# Mutating a minibinder against a pentapeptide repeat-containing protein

The target is a bacterial pentapeptide repeat-containing protein.

Target sequence: MDQADFLDDPIFHHLRNNNVEKFSQEMMRRGKVVLEGANFRGVDFQAFPLDTLFLKACYLRDANLRGCDIRHWDLEGSSIHHARIGGTYFPDDVEPDELMMSHTLGTRIRARLNHRVVVGATRKKPAEGA

Starting binder, the first template: NKLARKLRREHRKLVKVAEKTSERIHGQIDNGGSWTAAEQEGVTEANDELVALLFAFKRNADDLKLQIEIIAEAKKAKKEIKKLLKAAD

Here is the predicted structure of the unmutated complex.
């Protein structure tokens, strides 16, 4: 039976099980780890060394990101609904309003959005690199 | 001023729609609900658009003509959400 937290990567499991020691050991062996589309609902990232962990398009509802430096993450498509974000360092390519929309209303973050169409038209795709 | 208050009331109602829809979407993710991946993507995309319009409304408090247009587009997004939810449920 598949569950929402079903990745085979040991790093994913160490994060969900709050196992900082096994996480650190595995990261030392692998160096850089990228996880995409993973369900991290309610996961406590605060105690983990995150500098070589890269998340992409992940579900972070209720996660604890307090004081975390995630400037190197790719938040495009991620949701941080109800996450604890006091003191969190977010990537520079995400506008504050996108963070607040995702935090308060659960939207997927749209990184690199340079212009938002506000005159009754559907939004255009975000421009990269502003 | 009277128009502005009406628009703010409409905005508040639409925010509640976005909140409820977001809880539906996250319920599917959290509890392994019955929506297909395509249904979940469709509802999520429509609600993302609604929320973006609701924030654009707030950003443009001094432009009532634009706010009228934003509310009209947000109501279209609400209607699309209702249609998608009915089909998925």
């Amino acid at each position: 039976m598949d569950q929402a937290d079903f990745l085979d990567d040991p790093i994913f499991h160490h994060l969900r099980n709050n196992n900082v020691e096994k996480f650190s050991q595995e990261m030392m062996r692998r160096g850089k780890v990228v996880l995409e589309g993973a369900n991290f609902r309610g996961v406590d990232f605060q105690a983990f060394p995150l500098d070589t962990l890269f998340l992409k398009a992940c579900y972070l509802r209720d996660a604890n990101l307090r004081g975390c430096d995630i400037r190197h993450w790719d938040l495009e498509g991620s949701s941080i609904h109800h996450a604890r974000i006091g003191g969190t360092y977010f990537p520079d390519d995400v506008e504050p309003d996108e963070l607040m929309m995702s935090h308060t209303l659960g939207t997927r973050i749209r990184a690199r959005l340079n212009h938002r169409v506000v005159v009754g038209a559907t939004r255009k795709k975000p421009a990269e690199g502003a | 001023n009277k128009l502005a208050r009406k628009l703010r009331r409409e905005h508040r109602k639409l925010v509640k729609v976005a909140e409820k829809t977001s809880e539906r979407i996250h319920g599917q993710i959290d509890n392994g609900g019955s929506w297909t991946a395509a249904e979940q993507e469709g509802v999520t995309e429509a609600n993302d658009e609604l929320v973006a319009l609701l924030f654009a409304f707030k950003r443009n408090a001094d432009d009532l003509k634009l706010q009228i247009e934003i509310i009209a587009e947000a109501k279209k997004a609400k209607k699309e959400i209702k249609k998608l939810l009915k089909a998925a449920d």

All structures and effects on binding here are computed predictions, not measurements.

## Asp30 to Glu and Leu66 to Pro

Problem: What happens when the binder takes Asp30 to Glu in helix 1 and Leu66 to Pro in helix 3?

Solution: Computed binding drops sharply, and the template stays. Asp30 packs against the target's Arg41 and Tyr59, hydrogen-bonds to that tyrosine and forms salt bridges with Arg41 and Arg61. Binder Leu66 has no steady contact. The candidate cannot be placed reliably; the longer glutamate may misalign the charge, or proline may disrupt helix 3.

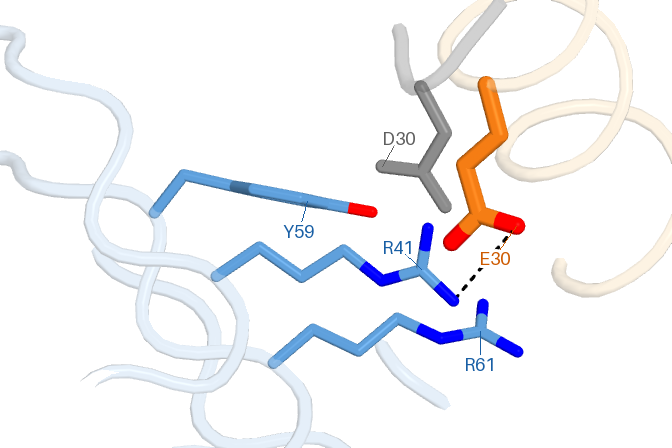
Asp30 to Glu, with the old side chain gray, the new one orange and target Arg41, Tyr59 and Arg61 blue. Throughout, dashed lines are the polar contacts of just the one model drawn; the text follows the consensus of the predictions, so the two can differ.

## Glu45 to Asp and Glu49 to Trp

Problem: How does the binder fare with Glu45 to Asp and Glu49 to Trp, both in helix 2?

Solution: Predicted affinity is far lower, so neither is kept. Glu45 only grazes target Arg108, and Glu49 has no consistent partner. These contacts do not explain why the modelled docking becomes uncertain, though tryptophan adds bulk and removes a negative charge.

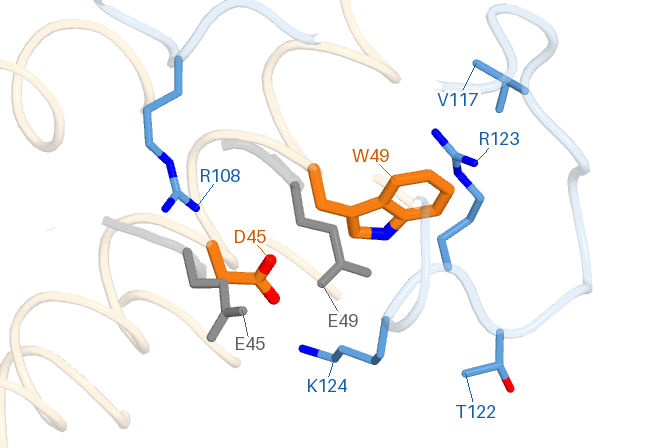
Glu49 to Trp and Glu45 to Asp, with target Arg108, Thr122 and Arg123.

## His26 to Asn

Problem: What does His26 to Asn do in the binder's helix 1?

Solution: It is predicted to be highly deleterious and is discarded. The histidine lies against target Tyr59, Arg61, His81 and Gly106, hydrogen-bonding to the Gly106 backbone. With asparagine, no dependable complex emerges. An amide can hydrogen-bond, but probably lacks the ring's reach and packing surface.

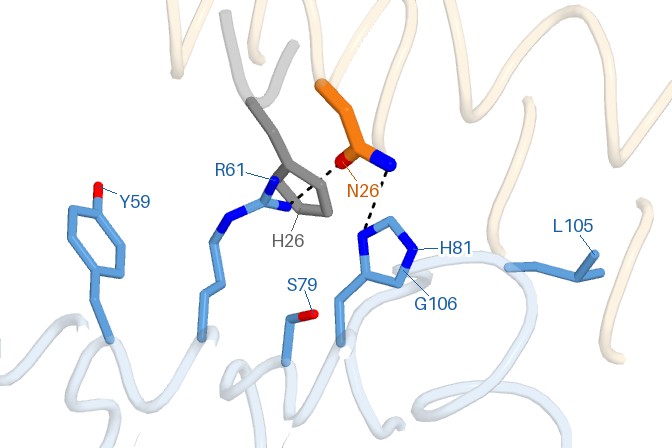
His26 to Asn, with target Tyr59, Arg61, His81 and Gly106.

## Lys16 to Arg and Ser22 to Ala

Problem: What follows from Lys16 to Arg and Ser22 to Ala in the binder's helix 1?

Solution: Computed binding falls steeply, leaving the template unchanged. Lys16 makes no lasting contact, whereas Ser22 hydrogen-bonds to the backbone of target Leu105. The candidate's placement is unreliable. The missing hydroxyl is the likelier cause, but this pair cannot establish that.

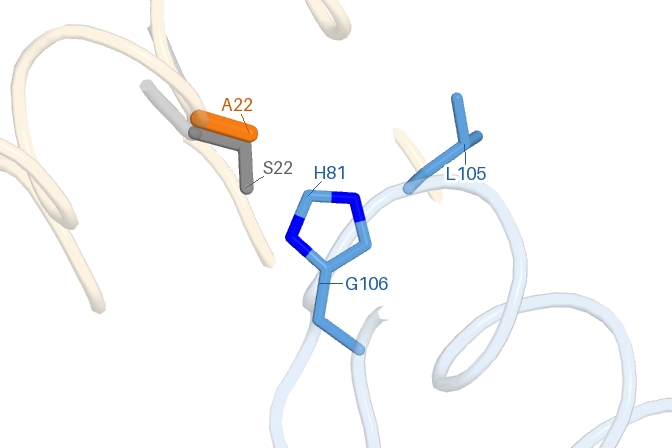
Ser22 to Ala, with target His81, Leu105 and Gly106.

## Ser22 to Ala

Problem: What about binder Ser22 to Ala alone?

Solution: Predicted affinity is again much lower, and the mutation is dropped. Removing this one hydroxyl suffices to leave the complex ill-defined, suggesting that the hydrogen bond to target Leu105 anchors helix 1.

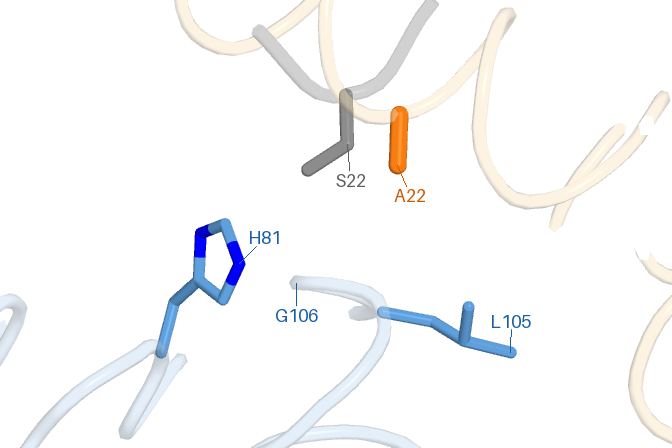
Ser22 to Ala, beside target His81, Leu105 and Gly106.

## Val51 to Pro

Problem: How does Val51 to Pro in helix 2 affect the binder?

Solution: It is predicted to be very harmful, so valine stays. Val51 nestles against target Met101, Leu105 and Thr107, a largely nonpolar patch. The candidate has no trustworthy docking. Proline lacks the backbone NH that a helix needs, so it may distort helix 2 as well as alter the packing.

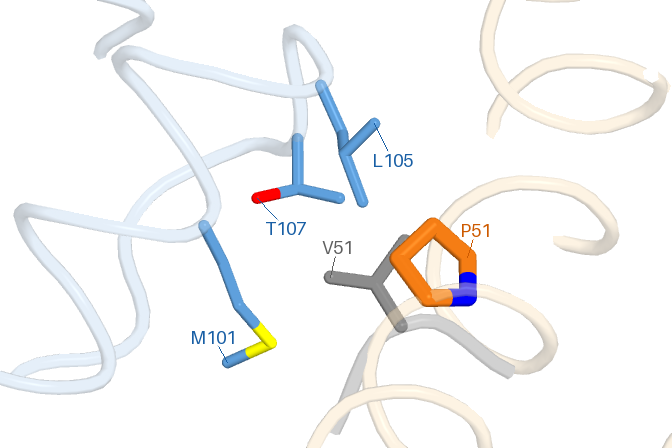
Val51 to Pro, with target Met101, Leu105 and Thr107.

## Ser22 to Leu and Glu41 to Tyr

Problem: What if the binder takes Ser22 to Leu in helix 1 and Glu41 to Tyr in helix 2?

Solution: Computed binding goes far down, and the template stands. Leucine cannot reproduce the serine's hydrogen bond to target Leu105, nor tyrosine the glutamate's salt bridge with target Arg108. Either loss could explain why no clear binding mode appears.

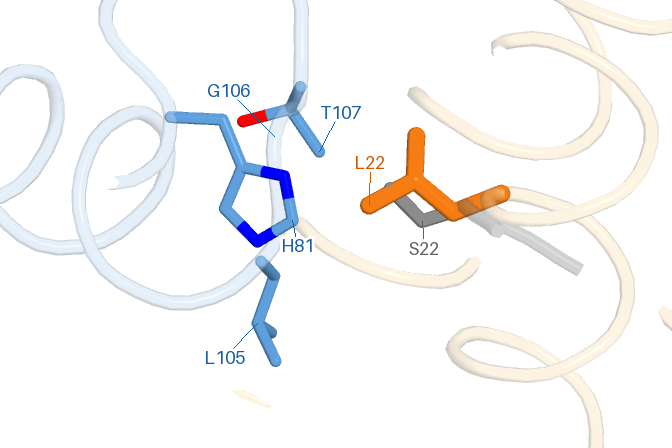
Ser22 to Leu, with target His81, Leu105, Gly106 and Thr107.

## Asp30 to Ala

Problem: What is the effect of binder Asp30 to Ala?

Solution: The mutation is predicted to be severely deleterious and is set aside. Alanine has no carboxylate to offer target Arg41, Arg61 and Tyr59, and the modelled position becomes unreliable. Since nothing else changes, this polar network appears central to the interface.

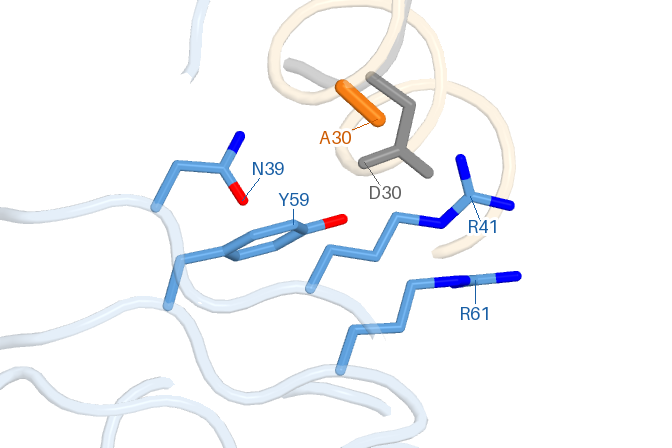
Asp30 to Ala, laid onto the template's pose, with target Arg41, Tyr59 and Arg61.

## Val15 to Gln and Leu66 to Ile

Problem: How do binder mutations Val15 to Gln in helix 1 and Leu66 to Ile in helix 3 fare?

Solution: Predicted affinity is far lower, and both are rejected. Val15 merely brushes target Leu105, and Leu66 has no regular target partner, yet the candidate finds no convincing position. The contacts leave this unexplained.

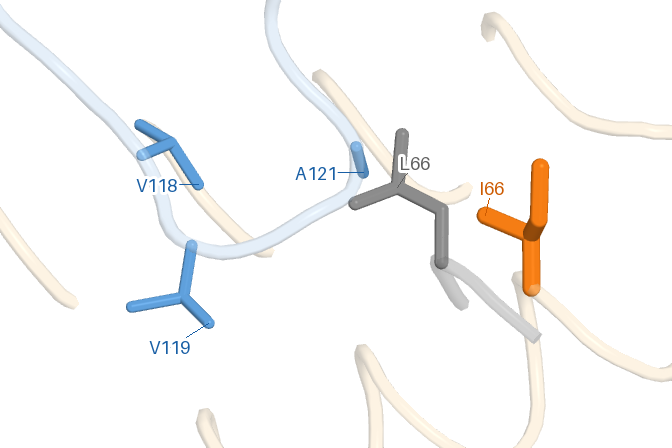
Leu66 to Ile, with target Val118, Val119 and Ala121.

## Glu45 to Asp and Asp48 to Glu

Problem: What comes of Glu45 to Asp and Asp48 to Glu in the binder's helix 2?

Solution: Computed binding goes up, and this candidate becomes the template. Where Glu45 grazed target Arg108, Asp45 forms a salt bridge with it. Like the old aspartate, Glu48 packs on target Thr107 and engages Arg108 through a salt bridge and a hydrogen bond to its backbone. It now also packs on Arg108 and pairs with target Arg110. The binder shifts, and its Ile29 meets target Met1.

The acids seem better matched to these arginines, though neither mutation can be credited alone. Asp45 is evidently tolerable here, casting suspicion on Trp49 in the earlier pair.

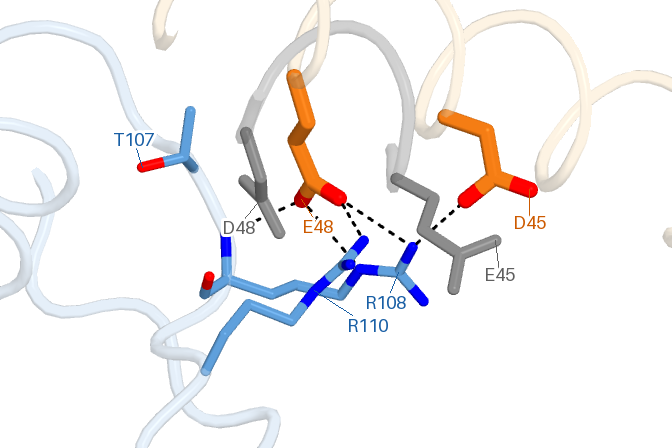
Asp48 to Glu and Glu45 to Asp, with target Thr107, Arg108 and Arg110.

## Ser22 to Asn

Problem: How does the new template respond to Ser22 to Asn?

Solution: Predicted affinity plunges, so serine remains. Asparagine could in principle replace the hydrogen bond to the backbone of target Leu105, but no reliable complex results. Taken with alanine and leucine, this suggests that the site needs both a hydrogen-bonding group and a small size.

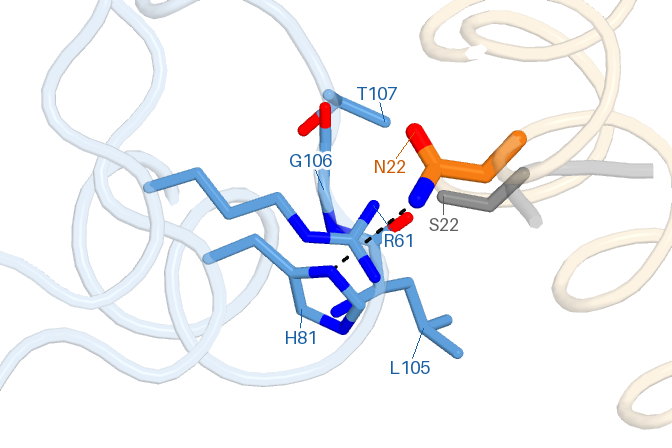
Ser22 to Asn, with target His81, Leu105 and Gly106.

## Ala52 to Asp

Problem: What does Ala52 to Asp do in the binder's helix 2?

Solution: It is predicted to be beneficial and joins the template. Alanine makes only glancing contact with target Met101, while aspartate forms a salt bridge with target Arg110. It also sits near the target's negatively charged Glu98, but the new attraction apparently outweighs that repulsion.

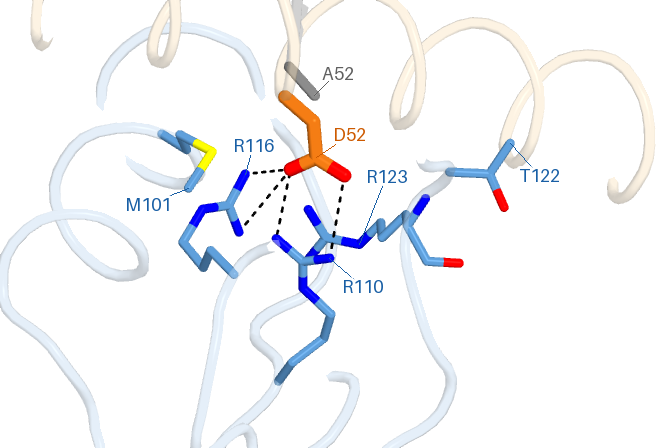
Ala52 to Asp, with target Met101, Arg110, Arg116 and Arg123.

## His26 to Asn and Gln40 to Leu

Problem: What happens to the binder with His26 to Asn in helix 1 and Gln40 to Leu in helix 2?

Solution: Computed binding is much lower, and neither mutation carries forward. In this template, His26 rests on target Tyr59, Arg61 and Gly106, while Gln40 has no steady contact. The docking becomes uncertain, as with Asn26 alone, so losing the ring is the likely cause.

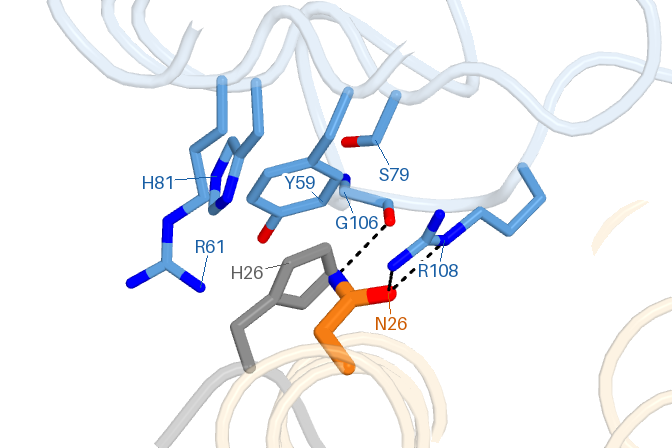
His26 to Asn, with target Tyr59, Arg61 and Gly106.

## Ser22 to Ala and His26 to Asn

Problem: How do binder Ser22 to Ala and His26 to Asn behave together?

Solution: The pair is predicted to be very harmful, and the template is retained. It removes both the hydroxyl that bonds to target Leu105 and the ring that packs on target Tyr59, Arg61 and Gly106. As with each mutation separately, no credible placement emerges.

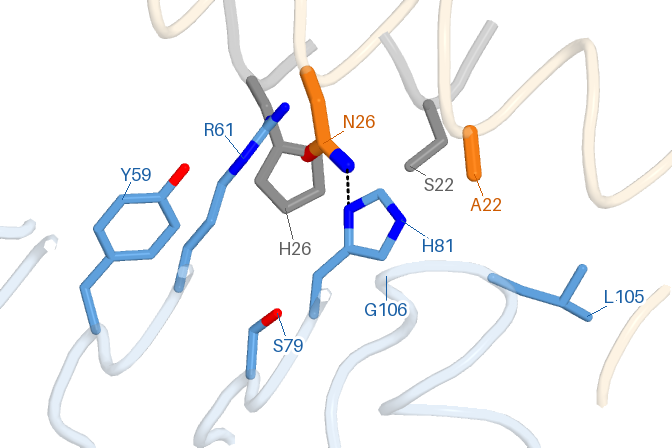
His26 to Asn and Ser22 to Ala, with target Tyr59, Arg61, Leu105 and Gly106.

## Ala18 to Gln and Asp30 to Leu

Problem: What results from Ala18 to Gln and Asp30 to Leu in the binder's helix 1?

Solution: Predicted affinity falls a long way, so both are discarded. Ala18 only skims target Leu105, but Asp30 engages target Arg41, Arg61 and Tyr59. Leucine resembles aspartate in shape without its charge, which probably explains the poorly defined complex, although Gln18 may contribute.

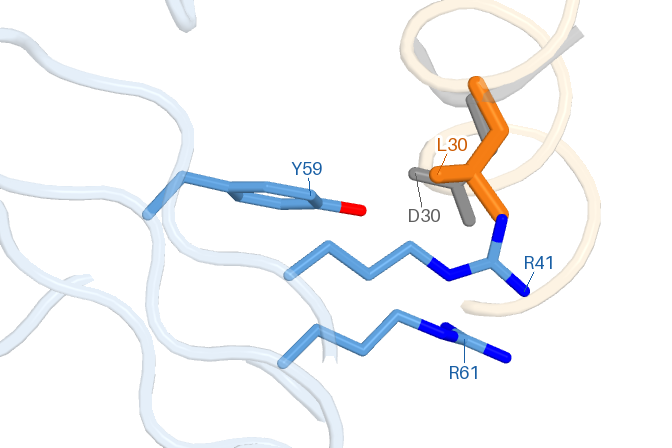
Asp30 to Leu, laid onto the template's pose, with target Arg41, Tyr59 and Arg61.

## Ile29 to Met and Ala37 to Leu

Problem: How does the binder fare with Ile29 to Met in helix 1 and Ala37 to Leu in helix 2?

Solution: Computed binding goes down sharply, and the template holds. Met29 packs on target Tyr59 as isoleucine does, and Leu37 just reaches target Met1, where alanine has no steady contact. However, binder Asp30 loses its salt bridge with target Arg61. That indirect loss may matter, but cannot be assigned to either mutation.

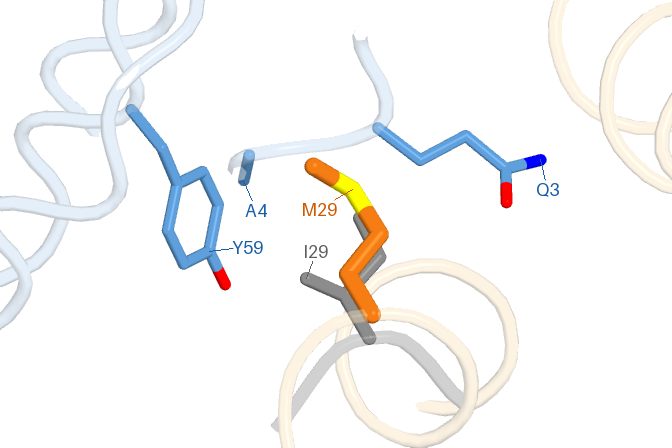
Ile29 to Met, with target Gln3, Ala4 and Tyr59.

## What this target wants from a binder

The best design carries Glu45 to Asp, Asp48 to Glu and Ala52 to Asp. Its predicted affinity is far higher than the starting binder's, and its interface is modelled with confidence.

Final sequence: NKLARKLRREHRKLVKVAEKTSERIHGQIDNGGSWTAAEQEGVTDANEELVDLLFAFKRNADDLKLQIEIIAEAKKAKKEIKKLLKAAD

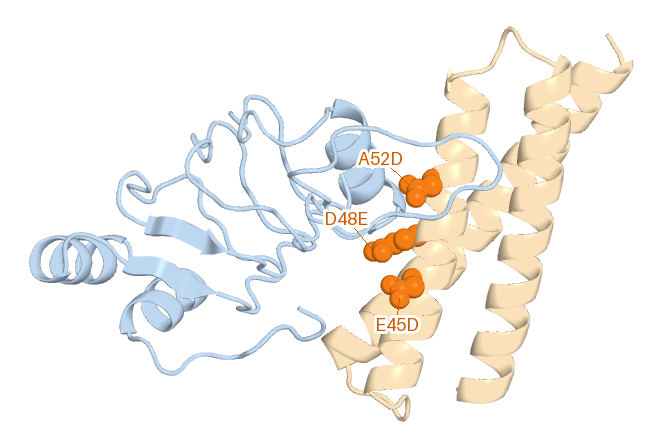
The final complex, with the target pale blue, the binder pale orange and side chains that differ from the start as orange spheres.

On binder helix 1, the predictions favor a small hydroxyl at position 22 for the backbone of target Leu105, a histidine ring at 26 against target Tyr59, Arg61 and Gly106, and aspartate at 30 for target Arg41, Arg61 and Tyr59.

On helix 2, they favor acids facing the target's arginines. In the final model, binder Glu41 and Asp45 pair with Arg108, Glu48 with Arg108 and Arg123, and Asp52 with Arg110. Binder Val51 and Phe55 supply nonpolar packing around target Met101, while binder Glu23 and Arg59 pair with target Arg61 and Asp97 respectively. Of these, Glu23, Phe55 and Arg59 remain untested.

The predictions argue against replacing binder Ser22 or His26, removing the charge at 30, or putting proline at 51. They also counsel care at positions with little target contact, since mutations there can still accompany a large fall in computed binding.